The target is an ABM domain-containing protein from Pseudomonadota: MLLIVGEVRLPVGRVQAAKPAMEQVIAASREEAGCLDYTYAEDVLDPGLIRVKETWLSKAAFDEHSASSHMAQWRSSEAAGWITHRKFQIFEIGDPLSF

The starting binder is this nanobody, numbered sequentially along its chain: QVQLQESGGGLVQAGGSLRLSCAASGRIFSKRLIGWFRQAPGKEREFVAAIGSPDGKTYDADSVKGRFAISRDNAKNTVYLQMNSLKPEDTAVYYCAAINTYRSLGHSSFEFYWGQGTQVTVSS

Folding the sequences together gives this model.
């Protein structure tokens, strides 16, 4: 499985305007069979900093996501054009441990 | 309690074939993904293959691609793993798993439901 942990920065005054495009890409990504988790969250201490967390069943599932039409649409969106900083890390992970 | 029941494990010579079966309850069979994971002695459990519901989309680990094939029979609520060209390194306990994804507006999570496992032993 793959875990993606990342962040994107939006200008604070543009966060609300970016939400419809973010909601669209989140909803479409969550419909992919190999998507286990897909979440954007605004950091409570840093307005405009969007925390991104994704979990994918396999590398093949993530590669299909990266090549999808909804990702192409997101990348070409006005909202994605407002991003001033991106940082992402990809980890290979096992299945969740039991508590 | 809803169950996943594996069958079809056993001892086989290298180059041989086995078919694993996973019988699931209707609630478990309708989960987003049903698939197979395996754990060799002293190793972490690893992904093998999965099939999506209802679209039947399949995913295979690179280590088994071209040798293993996953399929489903909706009438029997059963998922199959056809294992061909078996190697000694395929020796493991094979677990059937169902993966539920839970989604609401700002919430996204997943849960695993595990079978008890079936032993596959590939001799040289």
């Amino acid at each position: 499985m793959l875990l993606i942990v990342g962040e994107v920065r939006l200008p604070v005054g543009r966060v609300q305007a970016a939400k419809p495009a973010m909601e669209q890409v989140i909803a479409a990504s969550r419909e992919e069979a190999g998507c286990l988790d897909y979440t954007y969250a605004e950091d409570v201490l840093d307005p405009g900093l969007i925390r991104v967390k994704e979990t994918w069943l396999s590398k093949a599932a993530f590669d299909e996501h990266s090549a999808s039409s909804h990702m192409a649409q997101w990348r070409s969106s006005e909202a994605a054009g407002w991003i001033t900083h991106r940082k992402f890390q990809i980890f290979e992970i096992g299945d969740p441990l039991s508590f | 309690q809803v169950q996943l029941q594996e069958s079809g494990g056993g001892l086989v010579q290298a180059g041989g074939s086995l078919r694993l079966s996973c019988a699931a309850s209707g609630r478990i069979f309708s989960k987003r993904l049903i698939g197979w994971f395996r754990q060799a002695p002293g190793k972490e459990r690893e992904f093998v293959a999965a099939i999506g519901s209802p679209d039947g989309k399949t995913y295979d680990a690179d280590s088994v691609k071209g040798r293993f094939a996953i399929s489903r029979d909706n009438a029997k609520n059963t998922v199959y793993l056809q294992m061909n060209s078996l190697k000694p390194e395929d020796t493991a306990v094979y677990y059937c798993a169902a993966i539920n994804t839970y989604r609401s507006l700002g919430h996204s999570s997943f849960e695993f439901y595990w079978g008890q496992g079936t032993q596959v032993t590939v001799s040289s």

All structures and outcomes here are computed predictions, never laboratory measurements.

If I mutate binder Tyr59 to Trp, Leu105 to Asp and Phe112 to Met, does predicted binding go down?

Prediction: Yes, it drops. Trp59 gains a hydrogen bond to target Glu64 but loses one to the Gly34 backbone. Met112 keeps target Met1 but releases Asp95 and Pro96, and Asp105 finds no lasting partner. The starting design remains the template, the best so far, on which each round builds.

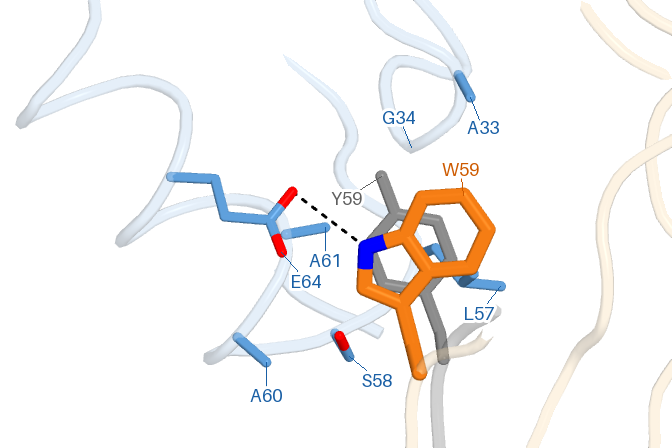
Tyr59 to Trp near target Gly34, Leu57 and Glu64, with the old side chain gray, the new orange and target residues blue. These views use one predicted model apiece and draw its polar contacts as dashes; the text goes by what most predictions agree on, which may be fewer bonds.

With Arg32 to Lys, Thr58 to Ile and Leu105 to Gly, would the binder's modelled grip loosen?

Prediction: No, it would tighten. Lys32 still bonds to the backbone of target Arg30 and Glu32, trades Glu31 for Cys35 and rests against Ala33. Leu105 only grazed target Arg30; Gly105 bonds to it through its backbone, perhaps helped by glycine's flexibility. Position 58 stays off the interface. This becomes the template.

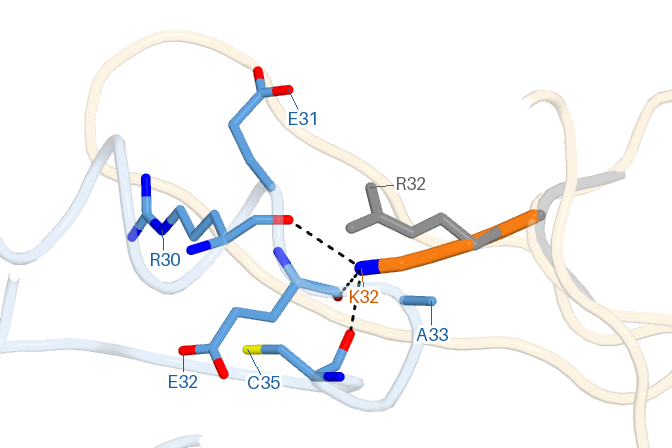
Arg32 to Lys beside target Arg30, Glu32, Ala33 and Cys35.

Say whether Thr101 to Asn with Gly105 to Arg raises predicted binding.

Prediction: It doesn't; it lowers it. Asn101 exchanges packing against target Leu36 for a hydrogen bond to its backbone. Arg105 loses the bond to target Arg30, where a bulky like charge may fit poorly.

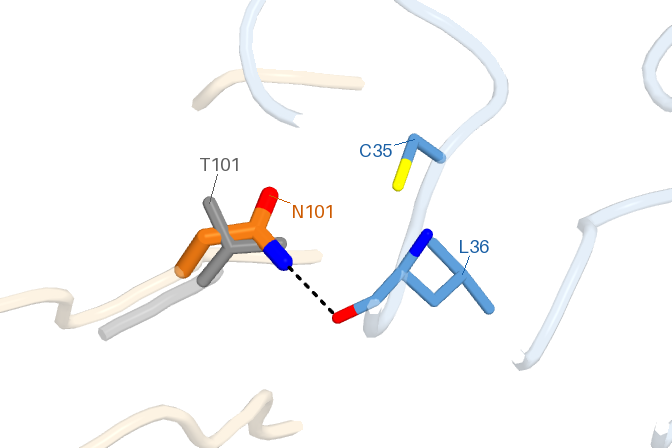
Thr101 to Asn beside target Cys35 and Leu36.

If I introduce Phe110 to Val and Phe112 to Asp, does computed binding fall?

Prediction: Yes, steeply, with no reliable placement of the binder. In the template, Phe110 covers target Leu36, Asp37, Thr55 and Pro96, while Phe112 covers Met1, Asp95 and Pro96. Valine probably fills too little space, and aspartate may repel target Asp95.

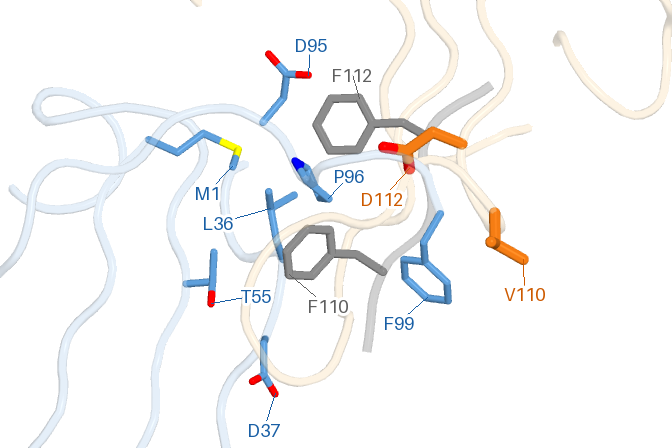
Phe110 to Val and Phe112 to Asp, laid onto the earlier pose near target Leu36, Asp95 and Pro96.

Would Tyr59 to Trp with Ile99 to Leu weaken the predicted hold?

Prediction: Yes, greatly, and the docking becomes uncertain. The template's Tyr59 bonds to target Gly34 and Glu64, and its Ile99 lies against target Leu36. Tryptophan lacks the hydroxyl and leucine branches differently, so either could disturb the fit.

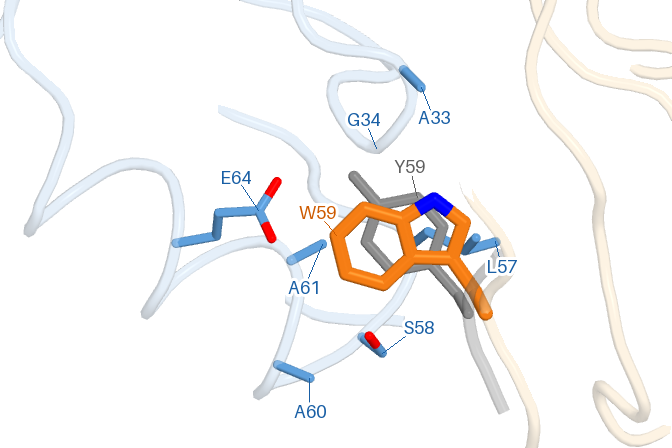
Tyr59 to Trp near target Gly34, Ala61 and Glu64.

Say whether Leu33 to Glu with Ser108 to Arg strengthens modelled binding.

Prediction: It doesn't; it weakens it sharply, leaving no trustworthy binding arrangement. Leu33 had nestled against target Ala33 and Leu57, a nonpolar spot probably unsuited to charge. Ser108 had bonded to target Asp37 and the Tyr38 backbone, where arginine may be too long.

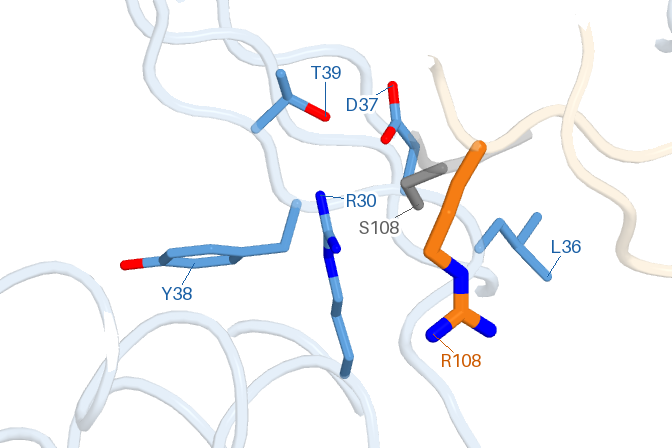
Ser108 to Arg near target Arg30, Asp37 and Tyr38.

If I change Lys32 to Tyr and Leu33 to Gly, does predicted binding decline?

Prediction: Yes, severely. Both CDR1 positions lose steady contact. Tyrosine cannot mimic lysine's amine, which suits backbone carbonyls in the target's Arg30 to Cys35 stretch, and glycine has no side chain to cover target Leu57.

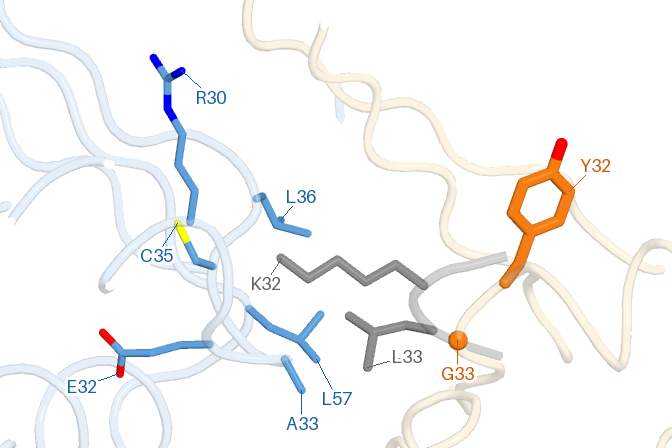
Lys32 to Tyr and Leu33 to Gly near target Glu32, Cys35 and Leu57.

Would a variant with Thr101 to Val and Arg103 to Asn lose modelled grip?

Prediction: No, it would gain. Val101 sits against target Leu36 as threonine did, with a methyl replacing the hydroxyl. Asn103 stays against target Arg30 and bonds to its side chain instead of its backbone. A greasier contact and less charge repulsion may both help. This is the new template.

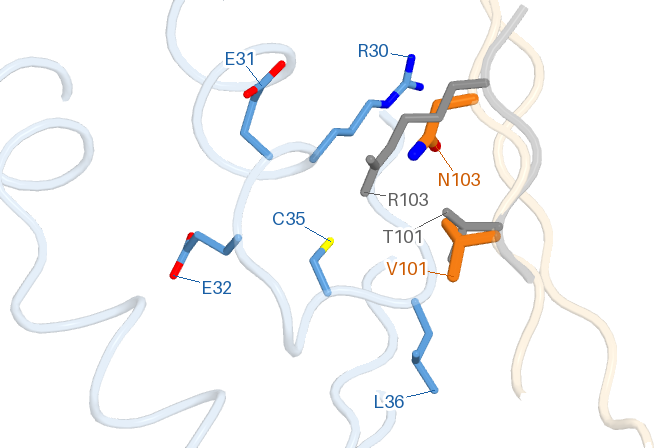
Arg103 to Asn and Thr101 to Val beside target Arg30 and Leu36.

Say whether Val101 to Met with Ser109 to Arg improves computed binding.

Prediction: It doesn't; binding falls. Met101 reaches beyond target Leu36 to Arg30 and Cys35, while position 109 still only brushes Leu36. Binder Gly106 replaces Gly105 in bonding to target Arg30, suggesting that the extra bulk shifts CDR3.

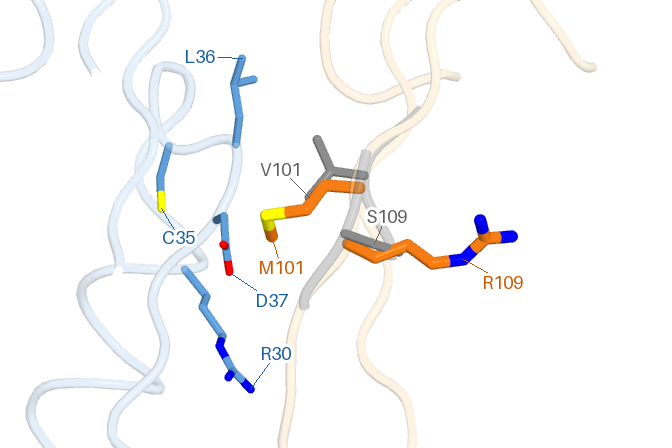
Val101 to Met and Ser109 to Arg near target Arg30, Cys35 and Leu36.

If I introduce Asn103 to Lys and Phe110 to Tyr, does predicted binding go down?

Prediction: Yes, a long way. Lys103 gives up the hydrogen bond to target Arg30 but forms a salt bridge with Glu31. Tyr110 keeps phenylalanine's contacts and adds target Met1. These contacts don't explain so large a loss.

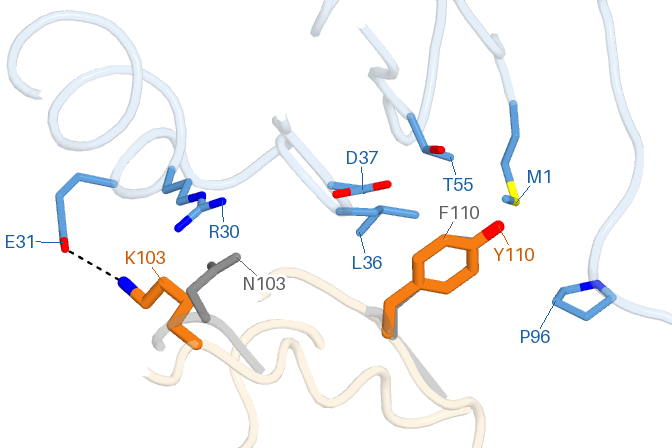
Phe110 to Tyr and Asn103 to Lys near target Met1, Arg30, Glu31 and Leu36.

With Asn103 to Phe and Ser108 to Glu, would the modelled grip slacken?

Prediction: Yes, it would. Phe103 lies against target Arg30 and Asp37 without asparagine's hydrogen bond. Glu108 pairs with target Arg30 and bonds to Thr39, but abandons Tyr38 and brings negative charge close to Asp37, possibly outweighing those gains.

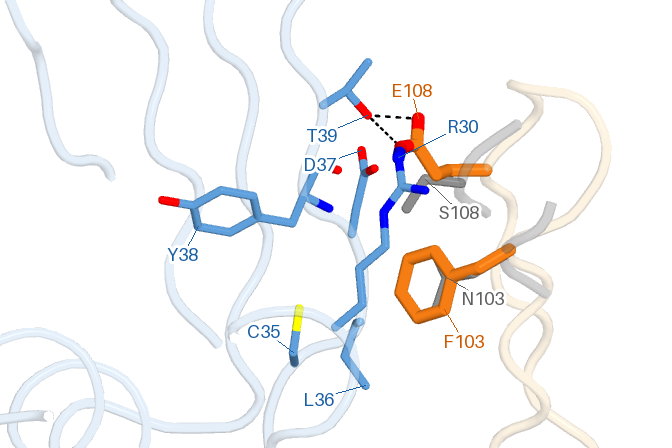
Ser108 to Glu and Asn103 to Phe near target Arg30, Asp37 and Thr39.

Say whether Ser108 to Arg, Ser109 to Phe and Phe110 to His raise predicted binding.

Prediction: They don't; they lower it greatly. Arg108 leaves target Asp37 and Tyr38 for Arg30, and Phe109 finds no stable contact. His110 holds only target Leu36, suggesting that a smaller, polar ring covers this patch poorly.

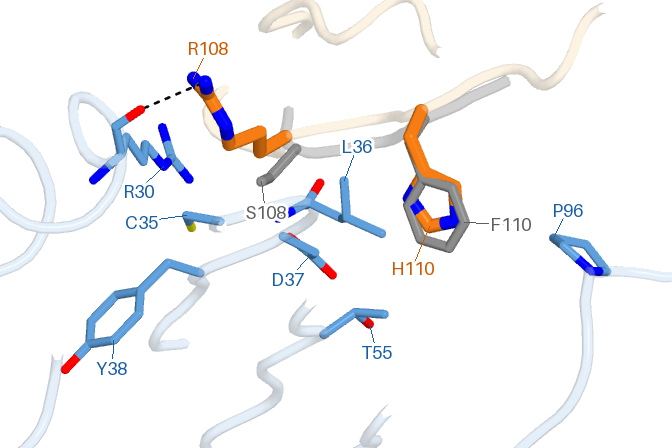
Ser108 to Arg and Phe110 to His near target Arg30, Leu36 and Asp37.

If I mutate Gly105 to Asp and Phe112 to Leu, does computed binding drop?

Prediction: Yes, it does. Asp105 preserves the backbone bond to target Arg30. Leu112 keeps target Asp95 but loses Met1 and Pro96, which a broad, flat ring seems better able to span.

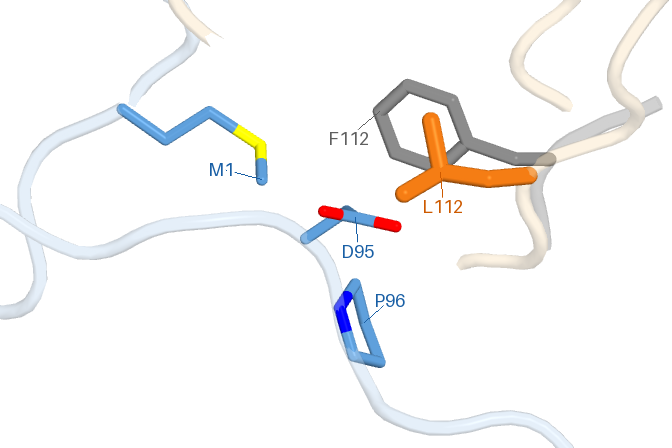
Phe112 to Leu beside target Met1, Asp95 and Pro96.

Would Lys32 to Val, Tyr59 to Arg and Phe112 to Ser loosen the predicted hold?

Prediction: Yes, dramatically. Val32 forfeits lysine's bonds to the target backbone. Arg59 forms a salt bridge with target Glu64 but loses tyrosine's packing, and Ser112 merely skims target Pro96. The new charge pair apparently cannot offset these losses.

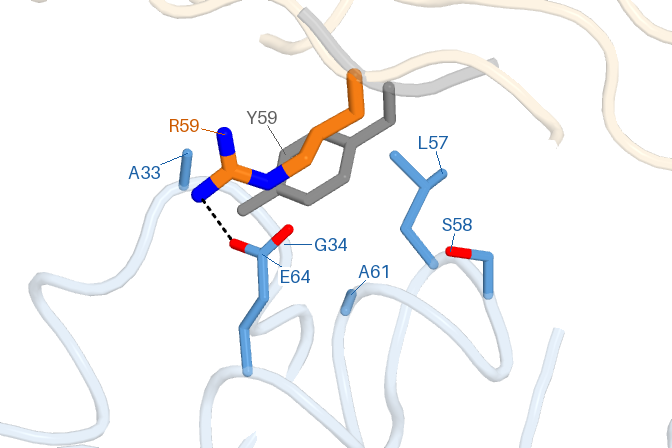
Tyr59 to Arg near target Gly34, Leu57 and Glu64.

Say whether Leu33 to Asn, Tyr59 to Trp and Asn103 to Ser increase modelled binding.

Prediction: They don't; it plunges. Asn33 leaves target Leu57 for the Ala33 backbone, while binder Lys32 loses much of its hold. Trp59 packs broadly without tyrosine's hydrogen bonds, and Ser103 touches target Arg30 without bonding to it. Packing alone may not suffice at those two sites.

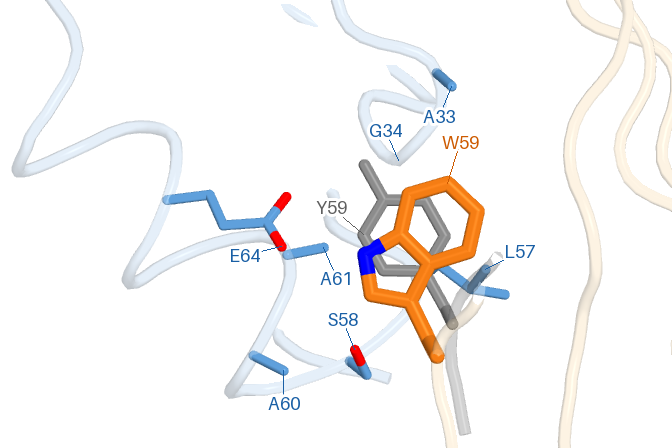
Tyr59 to Trp near target Ala33, Leu57, Ala60 and Glu64.

If I introduce Asp55 to Tyr and His107 to Tyr, does predicted binding go down?

Prediction: No, it goes up, and this becomes the template. Tyr55 loses aspartate's faint touch on target Ala33, Tyr107 only grazes target Arg30 as histidine did, and binder Ser108 loses its hydrogen bond to target Asp37. The contacts leave the gain unexplained.

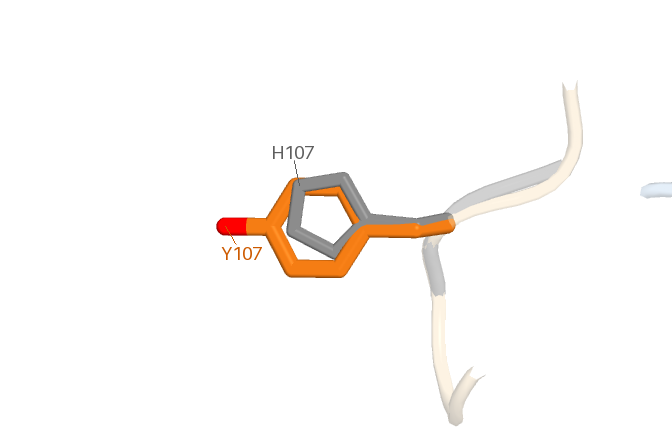
His107 to Tyr, with no target residue close enough to be drawn.

The best design overall carries Arg32 to Lys, Asp55 to Tyr, Thr58 to Ile, Thr101 to Val, Arg103 to Asn, Leu105 to Gly and His107 to Tyr. It has a confidently modelled interface and is predicted to bind far better than the start: QVQLQESGGGLVQAGGSLRLSCAASGRIFSKKLIGWFRQAPGKEREFVAAIGSPYGKIYDADSVKGRFAISRDNAKNTVYLQMNSLKPEDTAVYYCAAINVYNSGGYSSFEFYWGQGTQVTVSS

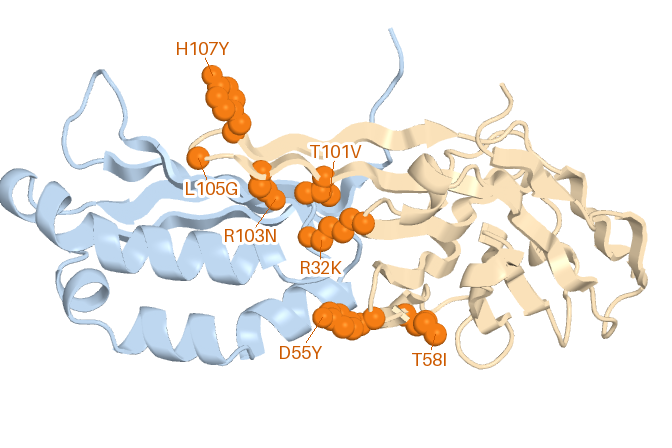
The final complex, target pale blue and binder pale orange, with side chains that differ from the start as orange spheres.

Since mutations always came in groups, each position's role is inferred. The predictions favor phenylalanines at binder positions 110 and 112 over the target surface around Met1, Leu36 and Pro96, with compact, nonpolar Ile99 and Val101 against target Leu36. They favor Lys32 bonding to the backbone of the target's Arg30 to Cys35 stretch, Leu33 against target Leu57, and Tyr59 combining packing with bonds to target Gly34 and Glu64. Around target Arg30 and Asp37, they prefer small, neutral binder residues: Asn103, Gly105 and Ser108. Binder Arg45, Phe47, Lys57 and Trp114 also contact the target but remain untested.

The predictions argue against replacing the aromatics at 59, 110 and 112, even with other rings, against making position 33 polar, and against bulk or charge at 103, 105 and 108. A new salt bridge or wider contact does not by itself mean better predicted binding.